# Designing a minibinder against a copper(I)-binding protein

The target is the copper(I)-binding protein of Mesocricetibacter intestinalis.

Target sequence: MYLYSLFGESGRAYRRHSPVMFLFKGALKKTWRFLTALFLTAFYALPLQAAMEVSGVSVFAVEAHQPTAIFMRLHNLGEEGVNLVMAESDLSTRLELHGSRQGHMHALNAIEIPAQASVELKRGGLHIMLFDVEKTLHKGESMPLTLYFDNGEVIKTAAQVIGD

Starting binder sequence: MTSQERALSILAGLRRGAEKVRDNNPEAYREFIALIDEYERLIRENPDRADEIMREFQRSPDFVGLLRRLRAAA

Co-folded model of the target and the binder:
Amino acid sequence: MYLYSLFGESGRAYRRHSPVMFLFKGALKKTWRFLTALFLTAFYALPLQAAMEVSGVSVFAVEAHQPTAIFMRLHNLGEEGVNLVMAESDLSTRLELHGSRQGHMHALNAIEIPAQASVELKRGGLHIMLFDVEKTLHKGESMPLTLYFDNGEVIKTAAQVIGD
Amino acid sequence: MTSQERALSILAGLRRGAEKVRDNNPEAYREFIALIDEYERLIRENPDRADEIMREFQRSPDFVGLLRRLRAAA
Repeated sequence: MYLYSLFGESGRAYRRHSPVMFLFKGALKKTWRFLTALFLTAFYALPLQAAMEVSGVSVFAVEAHQPTAIFMRLHNLGEEGVNLVMAESDLSTRLELHGSRQGHMHALNAIEIPAQASVELKRGGLHIMLFDVEKTLHKGESMPLTLYFDNGEVIKTAAQVIGD
Repeated sequence: MTSQERALSILAGLRRGAEKVRDNNPEAYREFIALIDEYERLIRENPDRADEIMREFQRSPDFVGLLRRLRAAA
């Protein structure tokens, strides 16, 4: 009679592994759904971020009705290339996007900023020409500037007036 | 890339960007798209003048005024 109790039922009751297997499957399913929801939420958040960042905006000091140059760093946080297509300021009727080739300045229709890249507008390279400022720009002043990108972004900033 | 291809690519980008902000000013949107359509036609008809035509577009009071109206923050 006691041989009954020791062999049959104790060994079979040790099939606890099956409950652990079902729990693991269930936990994996739940984890999978959470990862899917997290992925969709992350996708949802991307459209709320600005693609373009602008920093280091400066302009050379200049007497009224003379030309000057604007410099900056443009960083594209987005997944697609973006073009700067226009710049404007209340202090001038004419701003142009310019490049330099073989030491010669030339007008550009756009400045392209590749996806996930930075482009620097600097002396001797890409820059914004400002023709005929309406008033003298003194070192230490700030000049309002608006930048327009082909992706629909508009960035309102200010250029720091610097000595050349 | 040819001057025509660059100009048309910029205009295509401006069209897509305007669509994203169309509801800011639907009248300015319609006028802006009509202006883009006109200049796309001019550039296609005059590929050797594409850069000149594009500069005239971007300097025009119509482009500047419409871009401001369409992309102005409320």

All structures and binding outcomes here are computed predictions, not laboratory measurements.

## 1. I10Y and R68H

The binder's Ile10, in helix 1, rests against target Asn109 and Ala110, while its Arg68, in helix 4, forms a salt bridge with target Glu88. Should both replacements be made, predicted recognition of the target deteriorates sharply. No reliable binding arrangement emerges. Tyrosine's bulk or the loss of arginine's charge could be responsible. The starting design remains the parent, the best design so far, on which each new mutant is built.

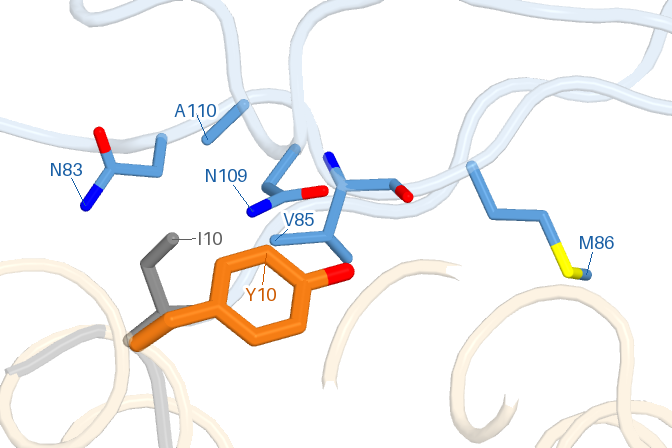
I10Y, overlaid on the parent's pose, near target Asn83, Val85, Met86, Asn109 and Ala110, with the old side chain gray, the new one orange and target residues blue. The close-ups each come from a single predicted structure, whose polar contacts are dashed; only those that persist from model to model count as bonds in the text.

## 2. G17H

Gly17, in binder helix 1, grazes target Asp150, Asn151 and Gly152. Incorporating G17H is predicted to reduce affinity, so the parent stays. Histidine reaches target Tyr148 and Val154, but the binder shifts, gaining some contacts while losing others at its Leu14, Val64 and Arg71. A ring here probably fits only by displacing the binder.

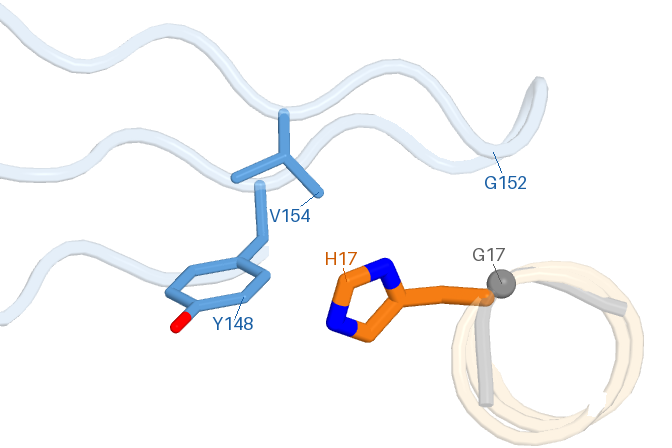
G17H near target Tyr148, Gly152 and Val154, with the parent overlaid on the new pose.

## 3. M54K

Met54, in binder helix 3, lies against Asn109 in a target loop. M54K renders the modelled binder far less sticky toward the target and is discarded. The complex has no dependable arrangement, perhaps because lysine brings a charge that needs water into a spot suited to nonpolar packing.

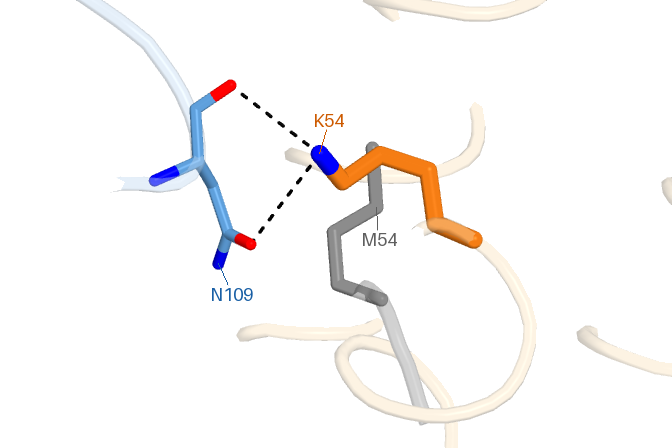
M54K beside target Asn109.

## 4. L14I and K20Y

In binder helix 1, Leu14 contacts target Asp150 and Lys20 brushes target Asn151. With L14I and K20Y, recognition is expected to deteriorate greatly, and neither is kept. The binder cannot be placed with confidence. Either isoleucine's branching near the backbone or tyrosine's ring might disturb the fit along this target loop.

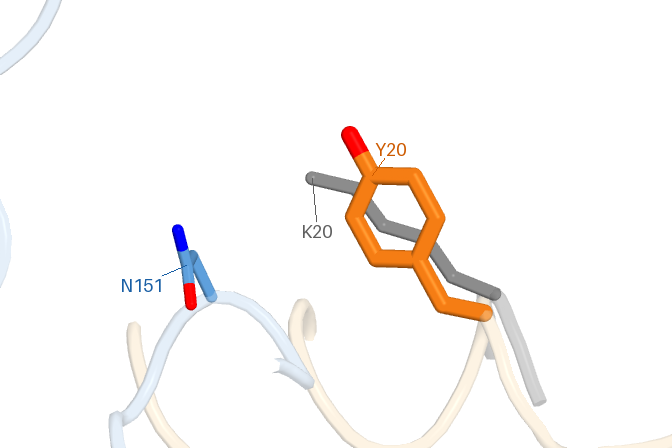
K20Y, overlaid on the parent's pose, near target Asn151.

## 5. K20R and F57L

Binder Lys20 only skims target Asn151, and Phe57, in binder helix 3, has no consistent target contact. Incorporating K20R and F57L boosts predicted affinity, making this mutant the parent.

Arg20 forms a salt bridge with target Glu80 and a hydrogen bond to the backbone of target Asn151, while Leu57 still lacks a steady partner. Binder Arg71 adds contacts with target Tyr148 and the Glu153 backbone. Arginine's broad, charged tip can engage several acceptors at once, which plausibly helps, although the two replacements are not tested separately.

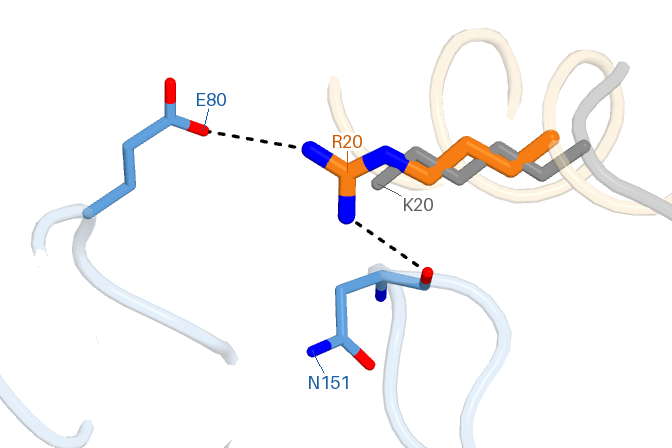
K20R with target Glu80 and Asn151.

## 6. V64I

Val64, in binder helix 4, sits against Met86 on a target strand. V64I makes the binder much less sticky in the prediction, so valine stays. Isoleucine still touches Met86, as binder Phe63 now does, but binder Arg71 loses its packing against target Tyr148. These modest changes do not readily explain so large a drop.

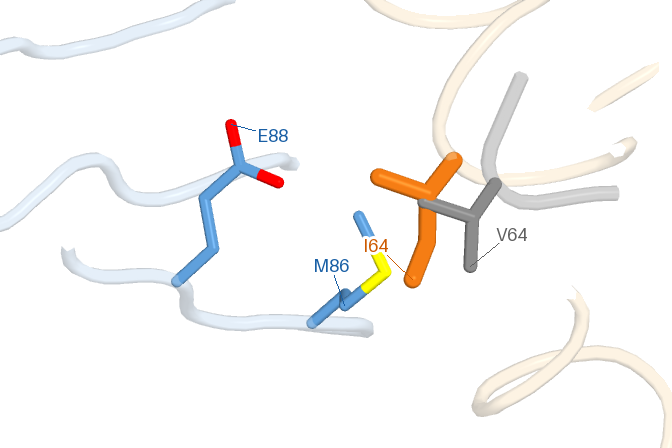
V64I near target Met86 and Glu88.

## 7. Q58L

Gln58, in binder helix 3, leans on target Asn109 and hydrogen-bonds to the target backbone at Val85 and Asn109. Should Q58L be made in this parent, computed recognition deteriorates severely, and the mutant is set aside. No trustworthy complex emerges. Leucine's side chain cannot form hydrogen bonds, and this parent may depend on those that glutamine supplies.

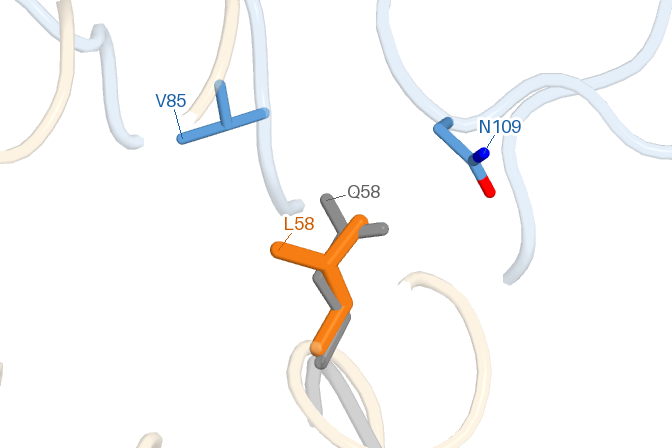
Q58L, overlaid on the parent's pose, near target Val85 and Asn109.

## 8. R55M

Arg55, in binder helix 3, makes glancing contact with target Ala107 and Asn109. Incorporating R55M is predicted to boost affinity, and the mutant becomes the parent. Methionine lightly touches the same residues, plus target Leu108. The contacts explain little, though an uncharged, flexible chain may suit this uncharged stretch better than arginine does.

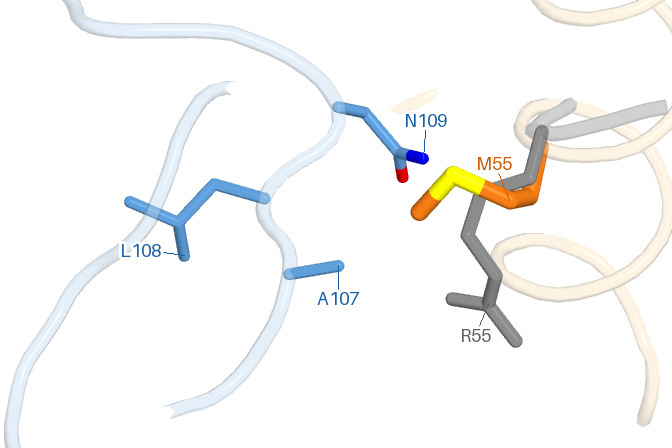
R55M alongside target Ala107, Leu108 and Asn109.

## 9. D51N

In this parent, Asp51 of binder helix 3 just reaches target Asn109. D51N renders the modelled binder far less sticky and is dropped. Asparagine hydrogen-bonds to Asn109, but binder Arg71 loses its bonds to the target backbone at Phe149 and Glu153. The local gain seems to be outweighed by losses elsewhere.

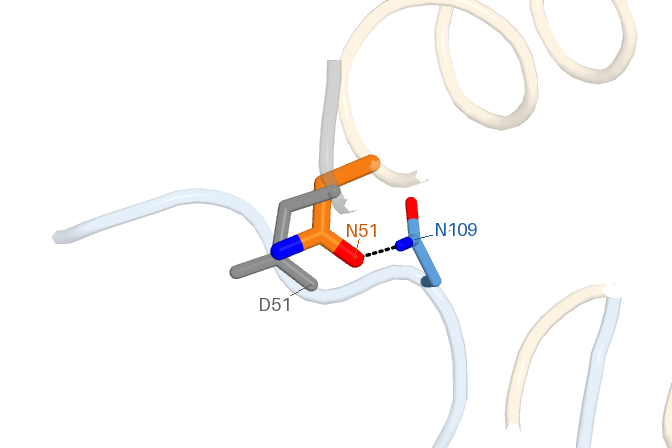
D51N beside target Asn109.

## 10. M55I

Binder Met55 lightly touches target Ala107, Leu108 and Asn109. With M55I, predicted recognition deteriorates steeply, so methionine stays. The binder shifts and position 55 loses touch with Leu108. Binder Asp51 gains a hydrogen bond to Asn109, but Arg71 again releases the backbone of target Phe149 and Glu153. Branched isoleucine may adapt to the loop less easily than methionine.

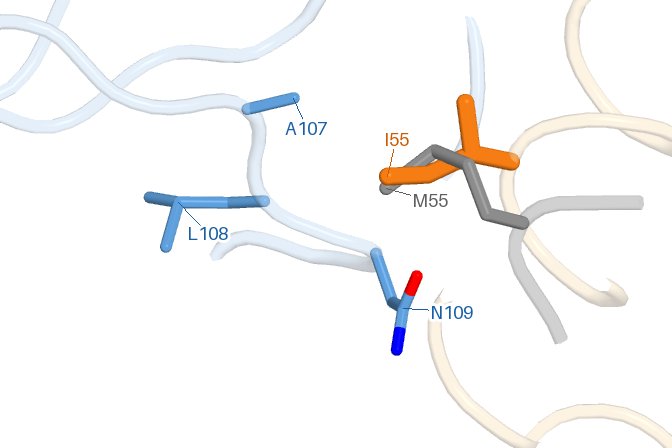
M55I alongside target Ala107, Leu108 and Asn109.

## 11. R68Q

Binder Arg68 pairs its positive charge with Glu88 on a target strand. Incorporating R68Q greatly reduces computed affinity, and the parent stands. Glutamine hydrogen-bonds to target Glu88 and Tyr148, but the salt bridge is gone, as are binder Arg71's bonds to target Phe149 and Glu153. Neutral hydrogen bonds appear to be a poor substitute for the charge pair.

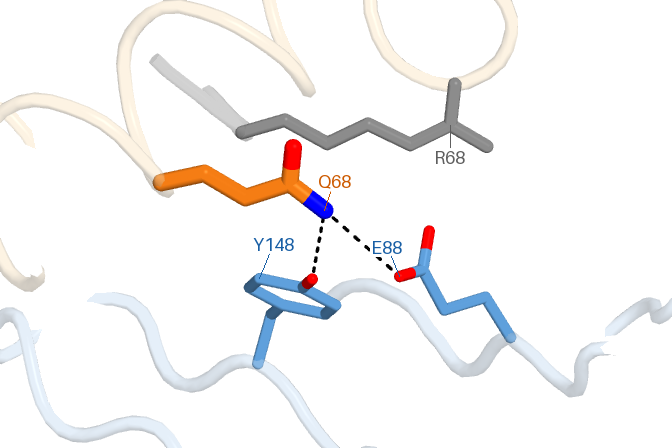
R68Q with target Glu88 and Tyr148.

## 12. L14Y and G17W

Binder Leu14 nestles against target Val85 and Asp150, while Gly17 skirts target Asp150 through Gly152. Together, L14Y and G17W leave the binder much less sticky in the prediction, and neither is retained. Tyrosine keeps only the Val85 contact, and tryptophan meets target Tyr148, Gly152 and Val154. The binder moves, and its Arg71 loses hold of target Phe149 and Gly152. This echoes G17H and suggests crowding, though either ring could contribute.

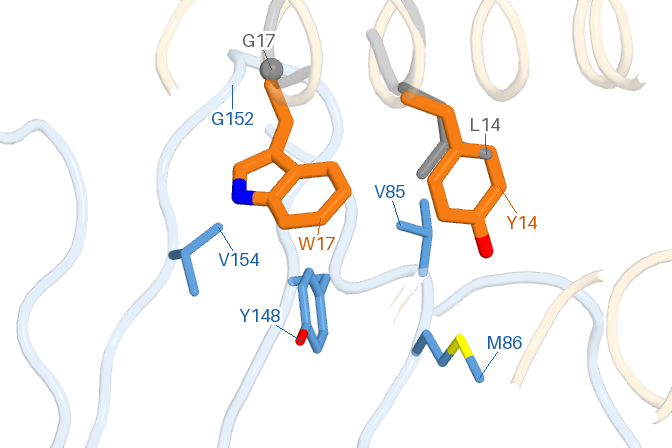
G17W and L14Y near target Val85, Met86, Tyr148, Gly152 and Val154, with the parent overlaid on the new pose.

## 13. Q58L

The parent now carries Met55, and its Gln58 hydrogen-bonds to target Val85 and Asn109. Should Q58L be made here, predicted recognition improves, and this mutant becomes the parent.

Leu58 rests on Asn109 without those bonds. Binder Met55 now settles against Asn109 and hydrogen-bonds to it through its own backbone, while binder Arg20 regains its salt bridge with target Glu80. Only R55M distinguishes this mutant from mutant 7, so leucine's effect depends on position 55. About a helical turn apart, methionine and leucine probably form a shared nonpolar surface against the loop.

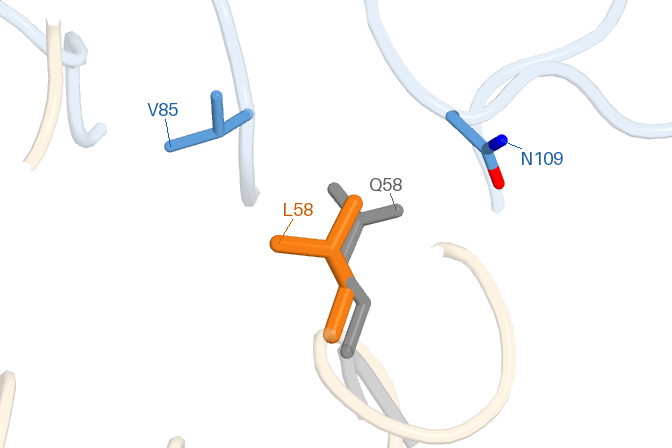
Q58L with target Val85 and Asn109.

## 14. R6F and M55R

Arg6, in binder helix 1, has no lasting target contact, whereas Met55 lies against target Ala107 and Asn109. Incorporating R6F and M55R is expected to reduce affinity drastically, so both are dropped. The binder finds no convincing placement. The mutant recreates the unfavorable Arg55 and Leu58 pairing of mutant 7, although R6F may also contribute.

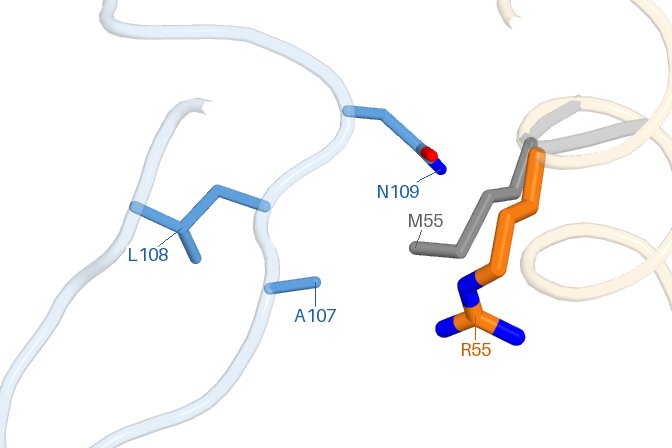
M55R, overlaid on the parent's pose, near target Ala107, Leu108 and Asn109.

## 15. D23E and V64I

Asp23, in binder helix 1, lacks a steady target partner, and binder Val64 touches target Met86. D23E and V64I render the modelled binder about as sticky as before, so the parent is unchanged. Glu23 finds no partner either, and Ile64 keeps the Met86 contact. The contrast with mutant 6 could reflect D23E or the newer parent, and the contacts do not settle which.

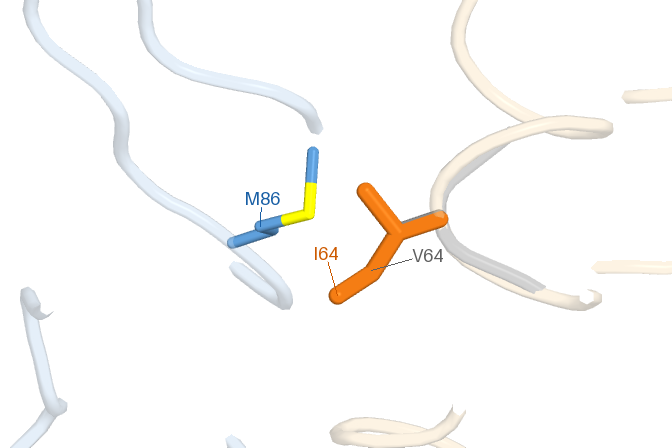
V64I beside target Met86.

## 16. G13N and V64L

Gly13, in binder helix 1, grazes target Asp150 and Asn151, while Val64 meets target Met86. Should G13N and V64L be made, predicted recognition deteriorates sharply, and the parent stays. Asn13 hydrogen-bonds to Asp150, and Leu64 leaves Met86 for target Glu88 and Tyr148. Binder Arg20 loses its salt bridge, and Arg71 its bonds to target Phe149 and Gly152. Either larger side chain might unseat these arginines.

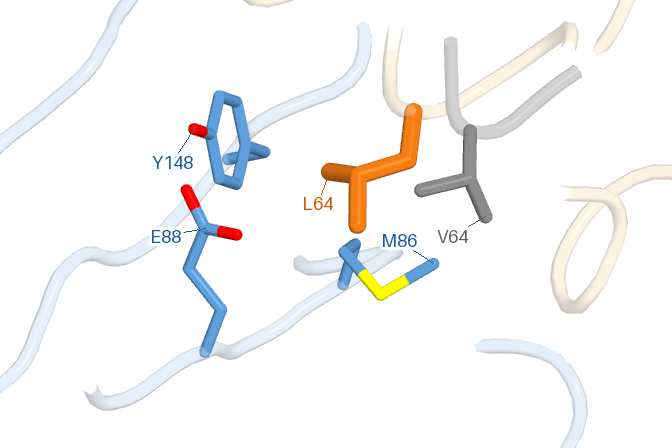
V64L near target Met86, Glu88 and Tyr148.

## 17. R6F

Binder Arg6, with no consistent target contact, is now replaced alone. Incorporating R6F greatly reduces predicted affinity, so arginine stays. No reliable complex emerges, and the contacts offer no explanation. Arginine might support the binder's own fold or charge balance.

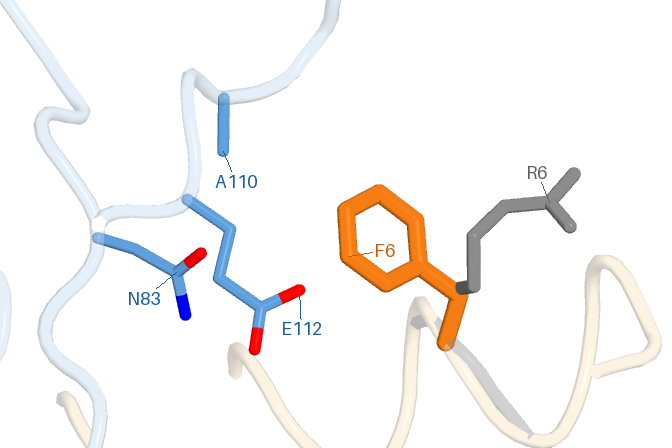
R6F, overlaid on the parent's pose, near target Asn83, Ala110 and Glu112.

## 18. L14V and L58V

Binder Leu14 contacts target Val85 and Asp150, and Leu58 contacts target Asn109. L14V and L58V render the modelled binder far less sticky, and neither is kept. Its placement becomes uncertain. Valine is shorter than leucine and less favorable in helices, which could matter at either position.

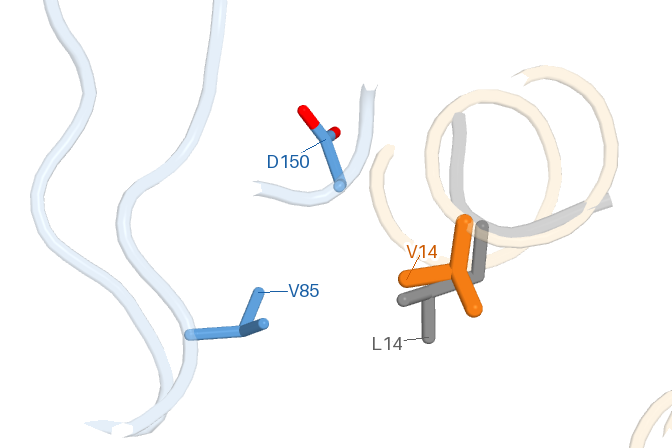
L14V, overlaid on the parent's pose, near target Val85 and Asp150.

## What this target wants from a binder

The best design is mutant 13, carrying K20R, R55M, F57L and Q58L. It has a confidently modelled interface and is predicted to bind far better than the starting design.

Final binder sequence: MTSQERALSILAGLRRGAERVRDNNPEAYREFIALIDEYERLIRENPDRADEIMMELLRSPDFVGLLRRLRAAA

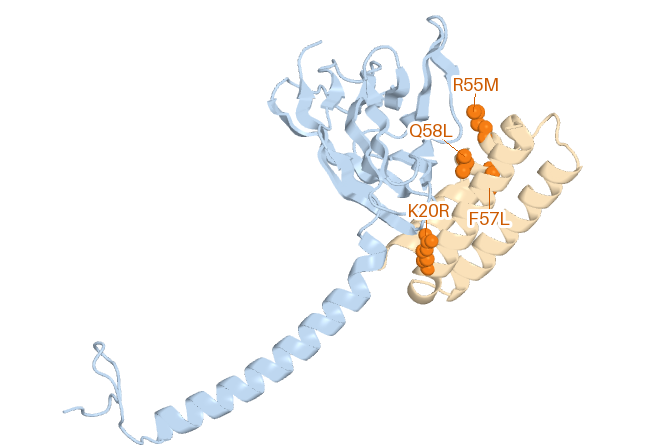
The final complex, with the target pale blue, the binder pale orange and side chains that differ from the start shown as orange spheres.

The predictions favor nonpolar packing supported by arginines. Binder Met54, Met55 and Leu58 gather around target Asn109, with leucine preferred when position 55 is methionine but not arginine. Binder Ile10 meets target Ala110, Leu14 meets target Val85 and Asp150, and Val64 and Leu67 cover target Met86.

Binder Arg20, Arg59 and Arg68 pair with target Glu80, Glu96 and Glu88, respectively. Binder Arg71 holds the target backbone at Phe149, Gly152 and Glu153, and losing some of these bonds repeatedly accompanies weaker predicted binding.

On the binder, the predictions disfavor rings at positions 6 and 17, lysine at 54, isoleucine at 55, and neutral amides in place of Asp51 or Arg68. They generally favor preserving the existing anchors over adding a contact at their expense.